# Binding an exposed strand of an M24 peptidase domain

The edge of a β-strand poses a double chemical problem: its backbone groups need hydrogen-bond partners, while its side chains mix greasy and polar surfaces. Here the strand belonged to a peptidase M24 domain-containing protein from an Atribacteria bacterium, and the partner was an 88-residue minibinder. None of these binders was made or assayed, so all structures and outcomes are computed.

Target: MVVTCAERYGLIVNLSRLVHFGEIAEELMDKLRAVAKVDASFITNTRPGKKVVDIFQEGIRTYGEVGYPGEWKLHHQGGATGYEARDYIATSKINEVVQPNQAFAWNPSIKGVKSEDTIIVNETENEIITDDPEWPKVEVEYNGEKISRPGILVEG

Starting binder: DSKKFKEVIKKELKNFRKIIKNLKAIKKLVKDDDDKDSDFDPKYPMFQIVYRIRIDEDDDDDIDVEPKLTIKILDPDKKLIIELELDF

Predicted complex (target, then binder):
């Protein structure tokens, strides 16, 4: 019997959700829209053949665009997730190219909020495998396209 | 292969939603811990809930699922008050 990663197929799936009790200040909603736009830039650009370093750098630029140019330094931004001997985090020095059927979990953060789902990259589009259609969403625009990301569930 | 994992993920997302519905119990626990000093009322806490699911499959289609839940509770200044880890 050959013992390979194919025999012990595995995946680590990540998601994050936010719940707030009581009224949400507009400042917090602004942060949420900002981090959601950073996440949208990551997800949109994660396509087969793209260099992960380029995706990372576009996310960094998006942090600046939304008004939080230093926040990316406080956390890693995510990267490929899987079972294989090599899971990697996107950095300015990463030398990886996105492959079809690869899983990614991006997790940009701004103090108080974050946006994180796991996607599967395929030849035509990304599939957000952790999406919950009943969760509240925020809509952001990235490169002229409207993209929905998980919002904050408000409880009384 | 990927179909099996998607079905497992769907099941775990349902479990995650049940946990979310029980967050009121967790909020009450935080409130009870605050009875010692001030009238701290967590009416503005933010819960960041991180769900991590490790899914393994061997050749016999045995699927092992190891969910892990991290709940971070933040005050209005977005400072961490409490971090809870739950293994299922």
């Amino acid at each position: 019997m050959v013992v390979t990663c194919a025999e012990r197929y595995g995946l680590i799936v990540n998601l994050s959700r936010l719940v707030h009790f009581g009224e949400i200040a507009e400042e917090l909603m602004d942060k949420l829209r900002a981090v959601a736009k950073v996440d949208a830039s990551f997800i949109t650009n994660t396509r087969p053949g793209k260099k992960v370093v380029d995706i990372f750098q576009e996310g960094i630029r998006t942090y600046g665009e939304v008004g939080y140019p230093g926040e990316w330094k406080l956390h890693h931004q995510g990267g490929a997730t899987g079972y294989e001997a090599r899971d990697y985090i996107a950095t300015s020095k990463i030398n990886e190219v996105v492959q079809p059927n690869q899983a990614f979990a991006w997790n940009p953060s701004i103090k108080g909020v974050k946006s994180e789902d796991t996607i599967i990259v395929n030849e035509t589009e990304n599939e957000i495998i952790t999406d919950d259609p009943e969760w509240p969403k925020v809509e952001v625009e990235y490169n002229g396209e409207k993209i929905s990301r998980p919002g904050i569930l408000v409880e009384g | 292969d990927s179909k099996k994992f998607k079905e497992v993920i769907k099941k775990e997302l349902k479990n995650f939603r049940k946990i979310i519905k029980n967050l009121k119990a967790i909020k009450k626990l935080v409130k009870d811990d605050d009875d010692k000093d001030s009238d701290f009322d967590p009416k503005y806490p933010m819960f960041q809930i991180v769900y991590r699911i490790r899914i393994d499959e061997d050749d016999d289609d045995d699927i092992d699922v190891e969910p892990k839940l991290t709940i971070k509770i933040l005050d209005p200044d977005k400072k961490l008050i409490i971090e809870l880890e739950l293994d299922f």

The binder's first strand paired with the target's, from Y9 to F21, and its helix lay alongside. Each step was compared with the incumbent, the best design up to that point.

## Step 1: Position 43

Changing K to D at position 43 gave no predicted change in binding. The loop lysine had only grazed target F21 and G22, and aspartate made no lasting contact, suggesting that this charge mattered little. The starting design remained the incumbent.

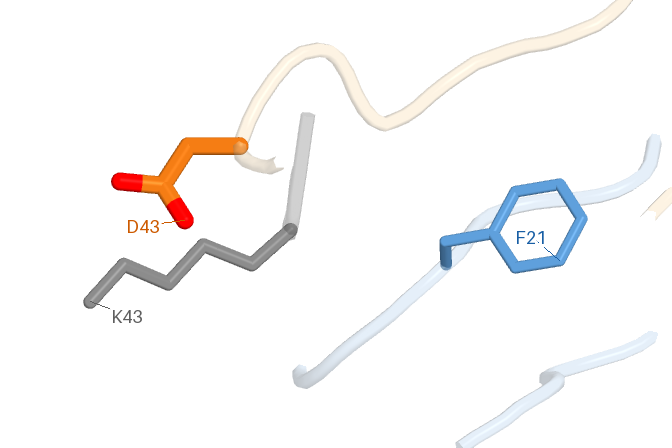
K to D at position 43 near target F21, with the old side chain gray, the new one orange and target residues blue. Each close-up shows one of several predicted models, with close polar atoms joined by dashes; the text counts only contacts that most of the models share.

## Step 2: Position 50

The model suggested that V to D at position 50 raised affinity. On the binder's pairing strand, valine had scarcely reached target L15, S16, K114 and E116. Aspartate hydrogen-bonded to S16 and formed a salt bridge with K114. Satisfying these polar groups apparently outweighed the loss of contacts from binder M46 to target H20 and binder Q48 to target G112. This variant became the incumbent.

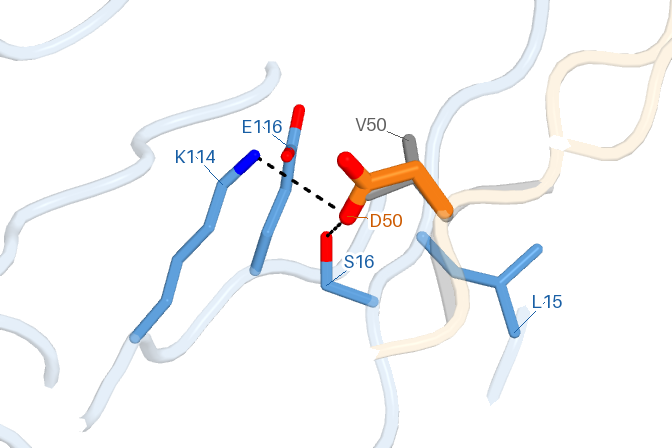
V to D at position 50, with target L15, S16, K114 and E116.

## Step 3: Positions 47, 51 and 52

With F to T at position 47, Y to R at position 51 and R to L at position 52, predicted engagement was severely impaired. No reliable complex emerged. These strand residues had covered target F21, L15 and I12 respectively, and binder R52 had hydrogen-bonded to target N14. Removing both aromatic rings may have stripped away important packing, but no mutation could be blamed individually. The incumbent stood.

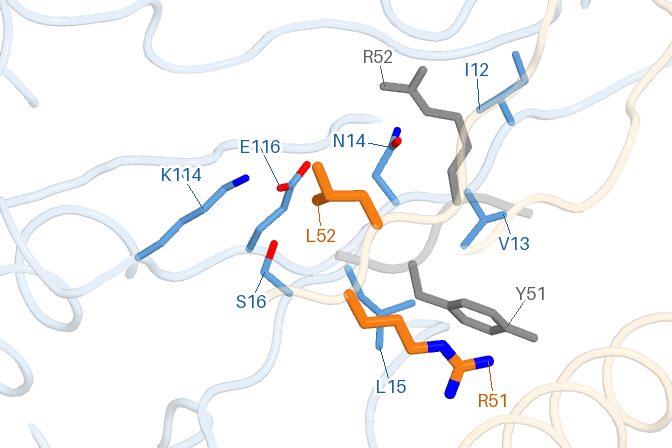
Y to R at position 51 and R to L at position 52, overlaid on the earlier pose beside target I12 through S16.

## Step 4: Position 44

Replacing Y with R at position 44 left computed binding essentially unchanged. The loop tyrosine had brushed target H20, and arginine brushed H20 and F21, so neither seemed to offer much grip. Binder M46 regained contact with target H20, but the mutation was not kept.

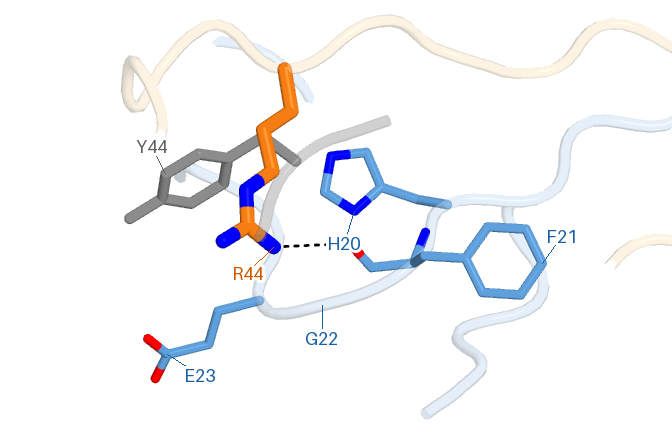
Y to R at position 44, with target H20 through E23.

## Step 5: Position 50

According to the model, D to N at position 50 left affinity about where it was. Asparagine retained the hydrogen bond to target S16 and replaced the K114 salt bridge with another hydrogen bond. This site therefore seemed to need polar partnering more than a formal charge. Aspartate stayed.

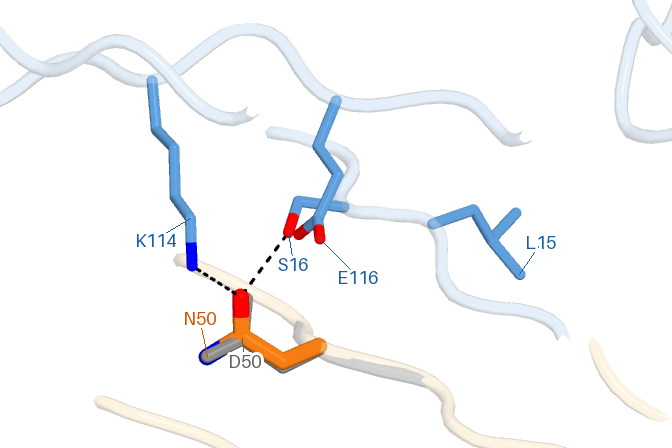
D to N at position 50, with target S16 and K114.

## Step 6: Positions 23, 49 and 56

When the binder took on L to F at position 23, I to E at position 49 and D to E at position 56, predicted engagement collapsed. The complex could not be placed with confidence. Binder L23, on the helix, and I49, on the strand, had both rested against target V19, whereas binder D56 was peripheral. Forcing a carboxylate into that greasy cluster was a plausible cause, though it was not tested alone. The incumbent stood.

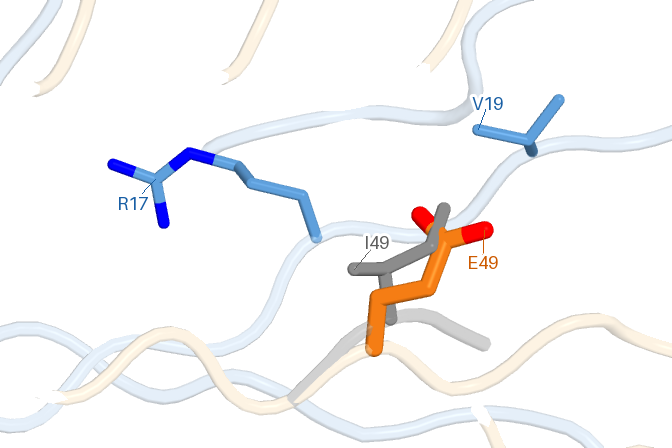
I to E at position 49, with target R17 and V19.

## Step 7: Positions 24, 44 and 52

Combining K to F at position 24, Y to L at position 44 and R to W at position 52 brought a predicted loss of binding. The helix phenylalanine extended lysine's contact with target F21 to V19, L153 and E155, while binder L23 lost V19 and F21. The loop leucine remained marginal. Tryptophan still covered target I12 but gave up the N14 hydrogen bond, which may have contributed. All three were discarded.

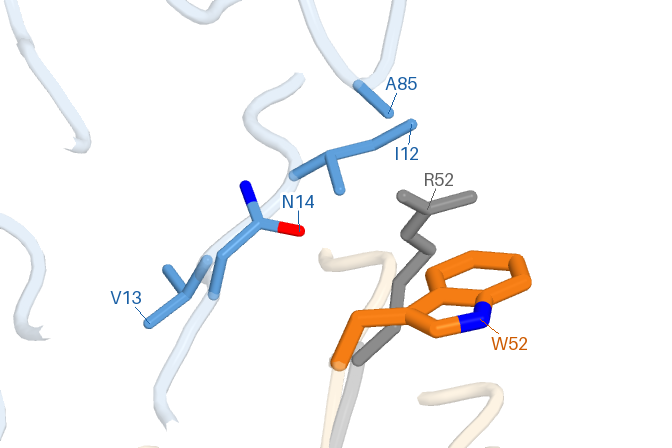
R to W at position 52, with target I12, V13, N14 and A85.

## Step 8: Positions 47, 55 and 56

The model suggested that F to M at position 47, I to M at position 55 and D to Q at position 56 left affinity roughly level. Both methionines preserved backbone pairing. M47 nestled against target V19 and F21, M55 reached target L11 and V13, and Q56 stayed peripheral. Binder L23 and K24 lost their target contacts, perhaps offsetting the new packing. Nothing was carried forward.

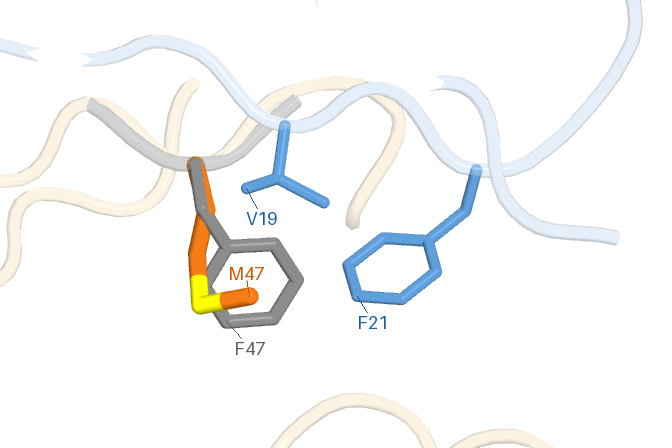
F to M at position 47, with target V19 and F21.

## Step 9: Positions 23, 52 and 59

With L to S at position 23, R to L at position 52 and D to E at position 59, expected engagement was greatly weakened. Serine abandoned target V19 and F21, and leucine kept target I12 but could not hydrogen-bond to N14. The loop glutamate newly touched target A6. Lost hydrophobic cover and lost polar pairing may both have mattered, and the incumbent stood.

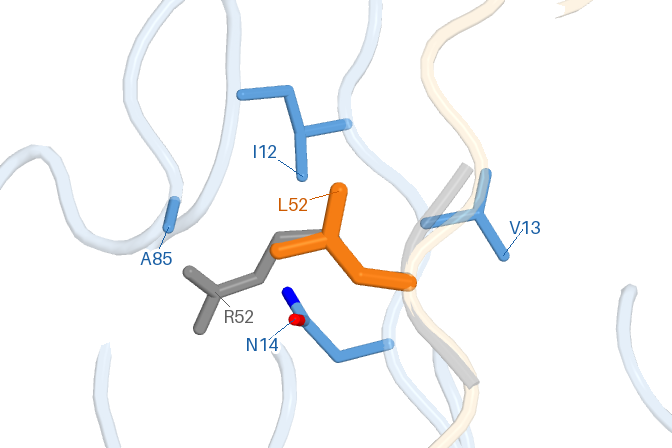
R to L at position 52, with target I12, V13, N14 and A85.

## Step 10: Position 51

Changing Y to P at position 51 caused a large predicted loss of binding. No credible docking arrangement remained. Tyrosine had paired with the backbone of target L15 and covered its side chain. Proline lacks an amide hydrogen and fits poorly mid-strand, so it probably disrupted the pairing as well as removing the aromatic ring. It was rejected.

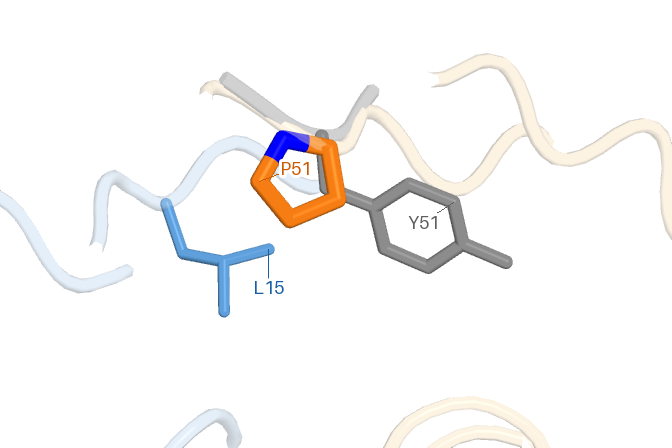
Y to P at position 51, with target L15.

## Step 11: Position 44

In the model, Y to N at position 44 increased affinity. Asparagine only skimmed target H20 through E23, while binder P45 and M46 gained packing against target F21 and H20. The M46 contact had also returned with arginine, without benefit, so contacts explained the gain only partly. Asparagine may have suited the loop's shape better. This variant became the incumbent.

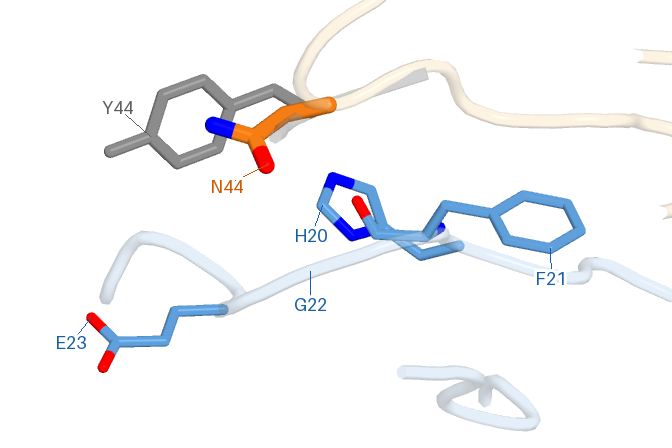
Y to N at position 44, with target H20 through E23.

## Step 12: Position 52

When the binder took on R to Q at position 52, predicted engagement was preserved. Glutamine lost contact with target A85 and removed a like charge near target R86. Unlike leucine and tryptophan, it kept both the I12 packing and the N14 hydrogen bond, suggesting that this pairing mattered more than charge. Arginine stayed.

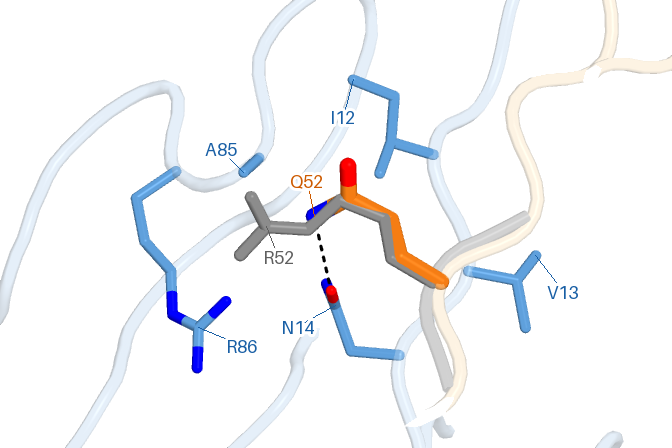
R to Q at position 52, with target I12, N14, A85 and R86.

## Step 13: Position 55

Replacing I with M at position 55 made no appreciable difference to computed binding. Methionine kept the backbone hydrogen bond to target L11 and added side-chain contact with L11 and V13. The cost of ordering a flexible chain may have cancelled that gain. Isoleucine stayed.

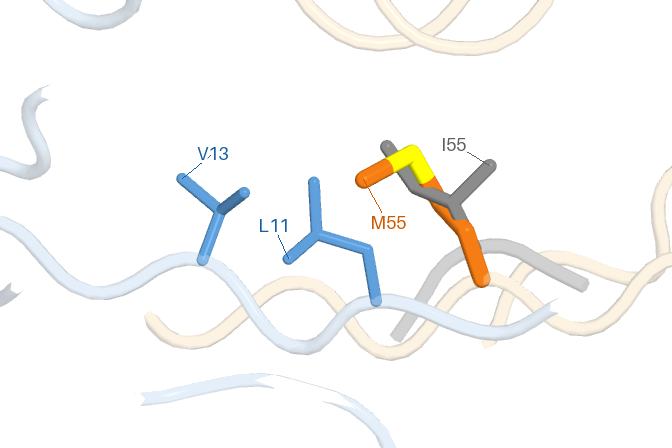
I to M at position 55, with target L11 and V13.

## Step 14: Positions 1, 56 and 74

The model suggested that D to H at position 1, D to Q at position 56 and L to F at position 74 together raised affinity. Histidine dropped a faint contact with target E7. Glutamine lay against target Y83 and hydrogen-bonded to it, where aspartate had hardly reached. On the binder's second strand, phenylalanine touched target G112, as leucine had. The Y83 bond was a possible contributor, but Q56 had not formed it in step 8. All three mutations entered the incumbent.

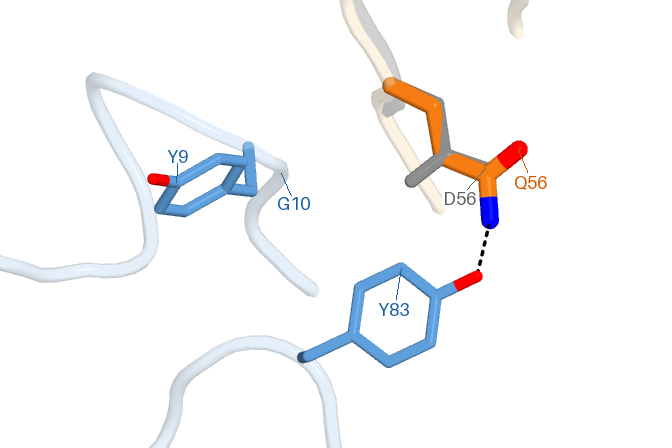
D to Q at position 56, with target Y9, G10 and Y83.

## Step 15: Positions 27, 46 and 78

With K to R at position 27, M to L at position 46 and K to A at position 78, predicted engagement was enhanced. The helix arginine touched target F21 less than lysine had. Leucine retained methionine's contacts with target L18, H20, L28 and I152. The loop alanine settled against target K111, perhaps because a competing positive charge was gone. The contributions could not be separated, and all three were kept.

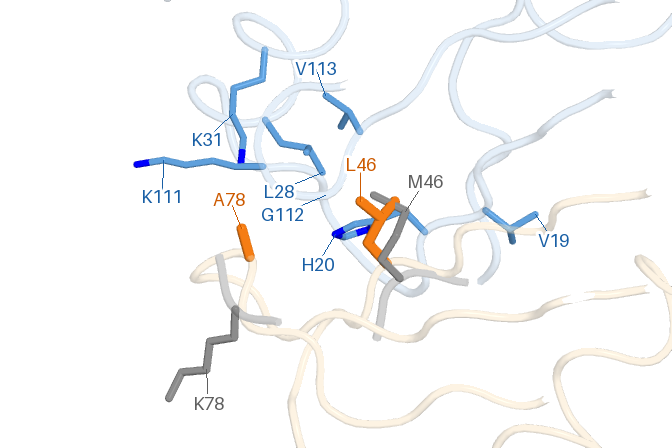
M to L at position 46 and K to A at position 78, with target H20, L28, K111 and G112.

## What the predictions favor

The best design combined steps 2, 11, 14 and 15. Its interface was modelled with confidence, and its predicted binding far exceeded that of the start.

Final binder: HSKKFKEVIKKELKNFRKIIKNLKAIRKLVKDDDDKDSDFDPKNPLFQIDYRIRIQEDDDDDIDVEPKLTIKIFDPDAKLIIELELDF

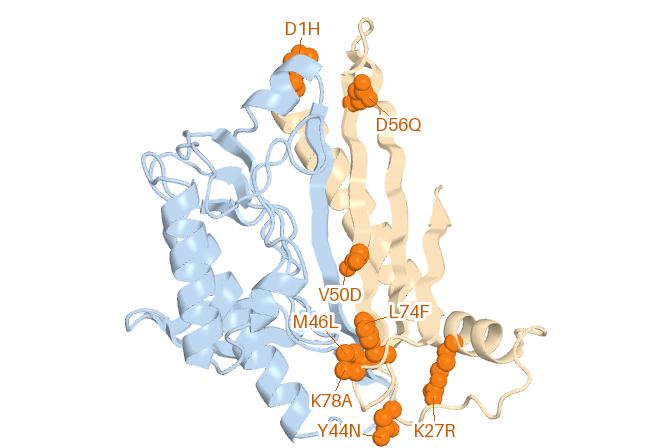
The final complex, with the target pale blue, the binder pale orange and mutated side chains as orange spheres.

The predictions favored an unbroken binder strand, with backbone hydrogen bonds from positions 45 through 57 to target F21 through Y9. Hydrophobic side chains at binder positions 23, 47 and 49 covered target V19 and F21, while position 46 met L18 and L28, and tyrosine at 51 covered L15. Binder helix residues F5, I9, L13, F16 and I20 extended this nonpolar face, though they were never varied.

Polar partners were favored in between: aspartate or asparagine at binder position 50 for target S16 and K114, and arginine or glutamine at 52 for target N14. Asparagine suited loop position 44. Glutamine at 56 and alanine at 78 were supported only in combination with other mutations.

The clearest thing to avoid was proline at position 51. Combined mutations also argued, less decisively, against polar residues in the hydrophobic cluster and against a side chain at 52 that could not hydrogen-bond to target N14.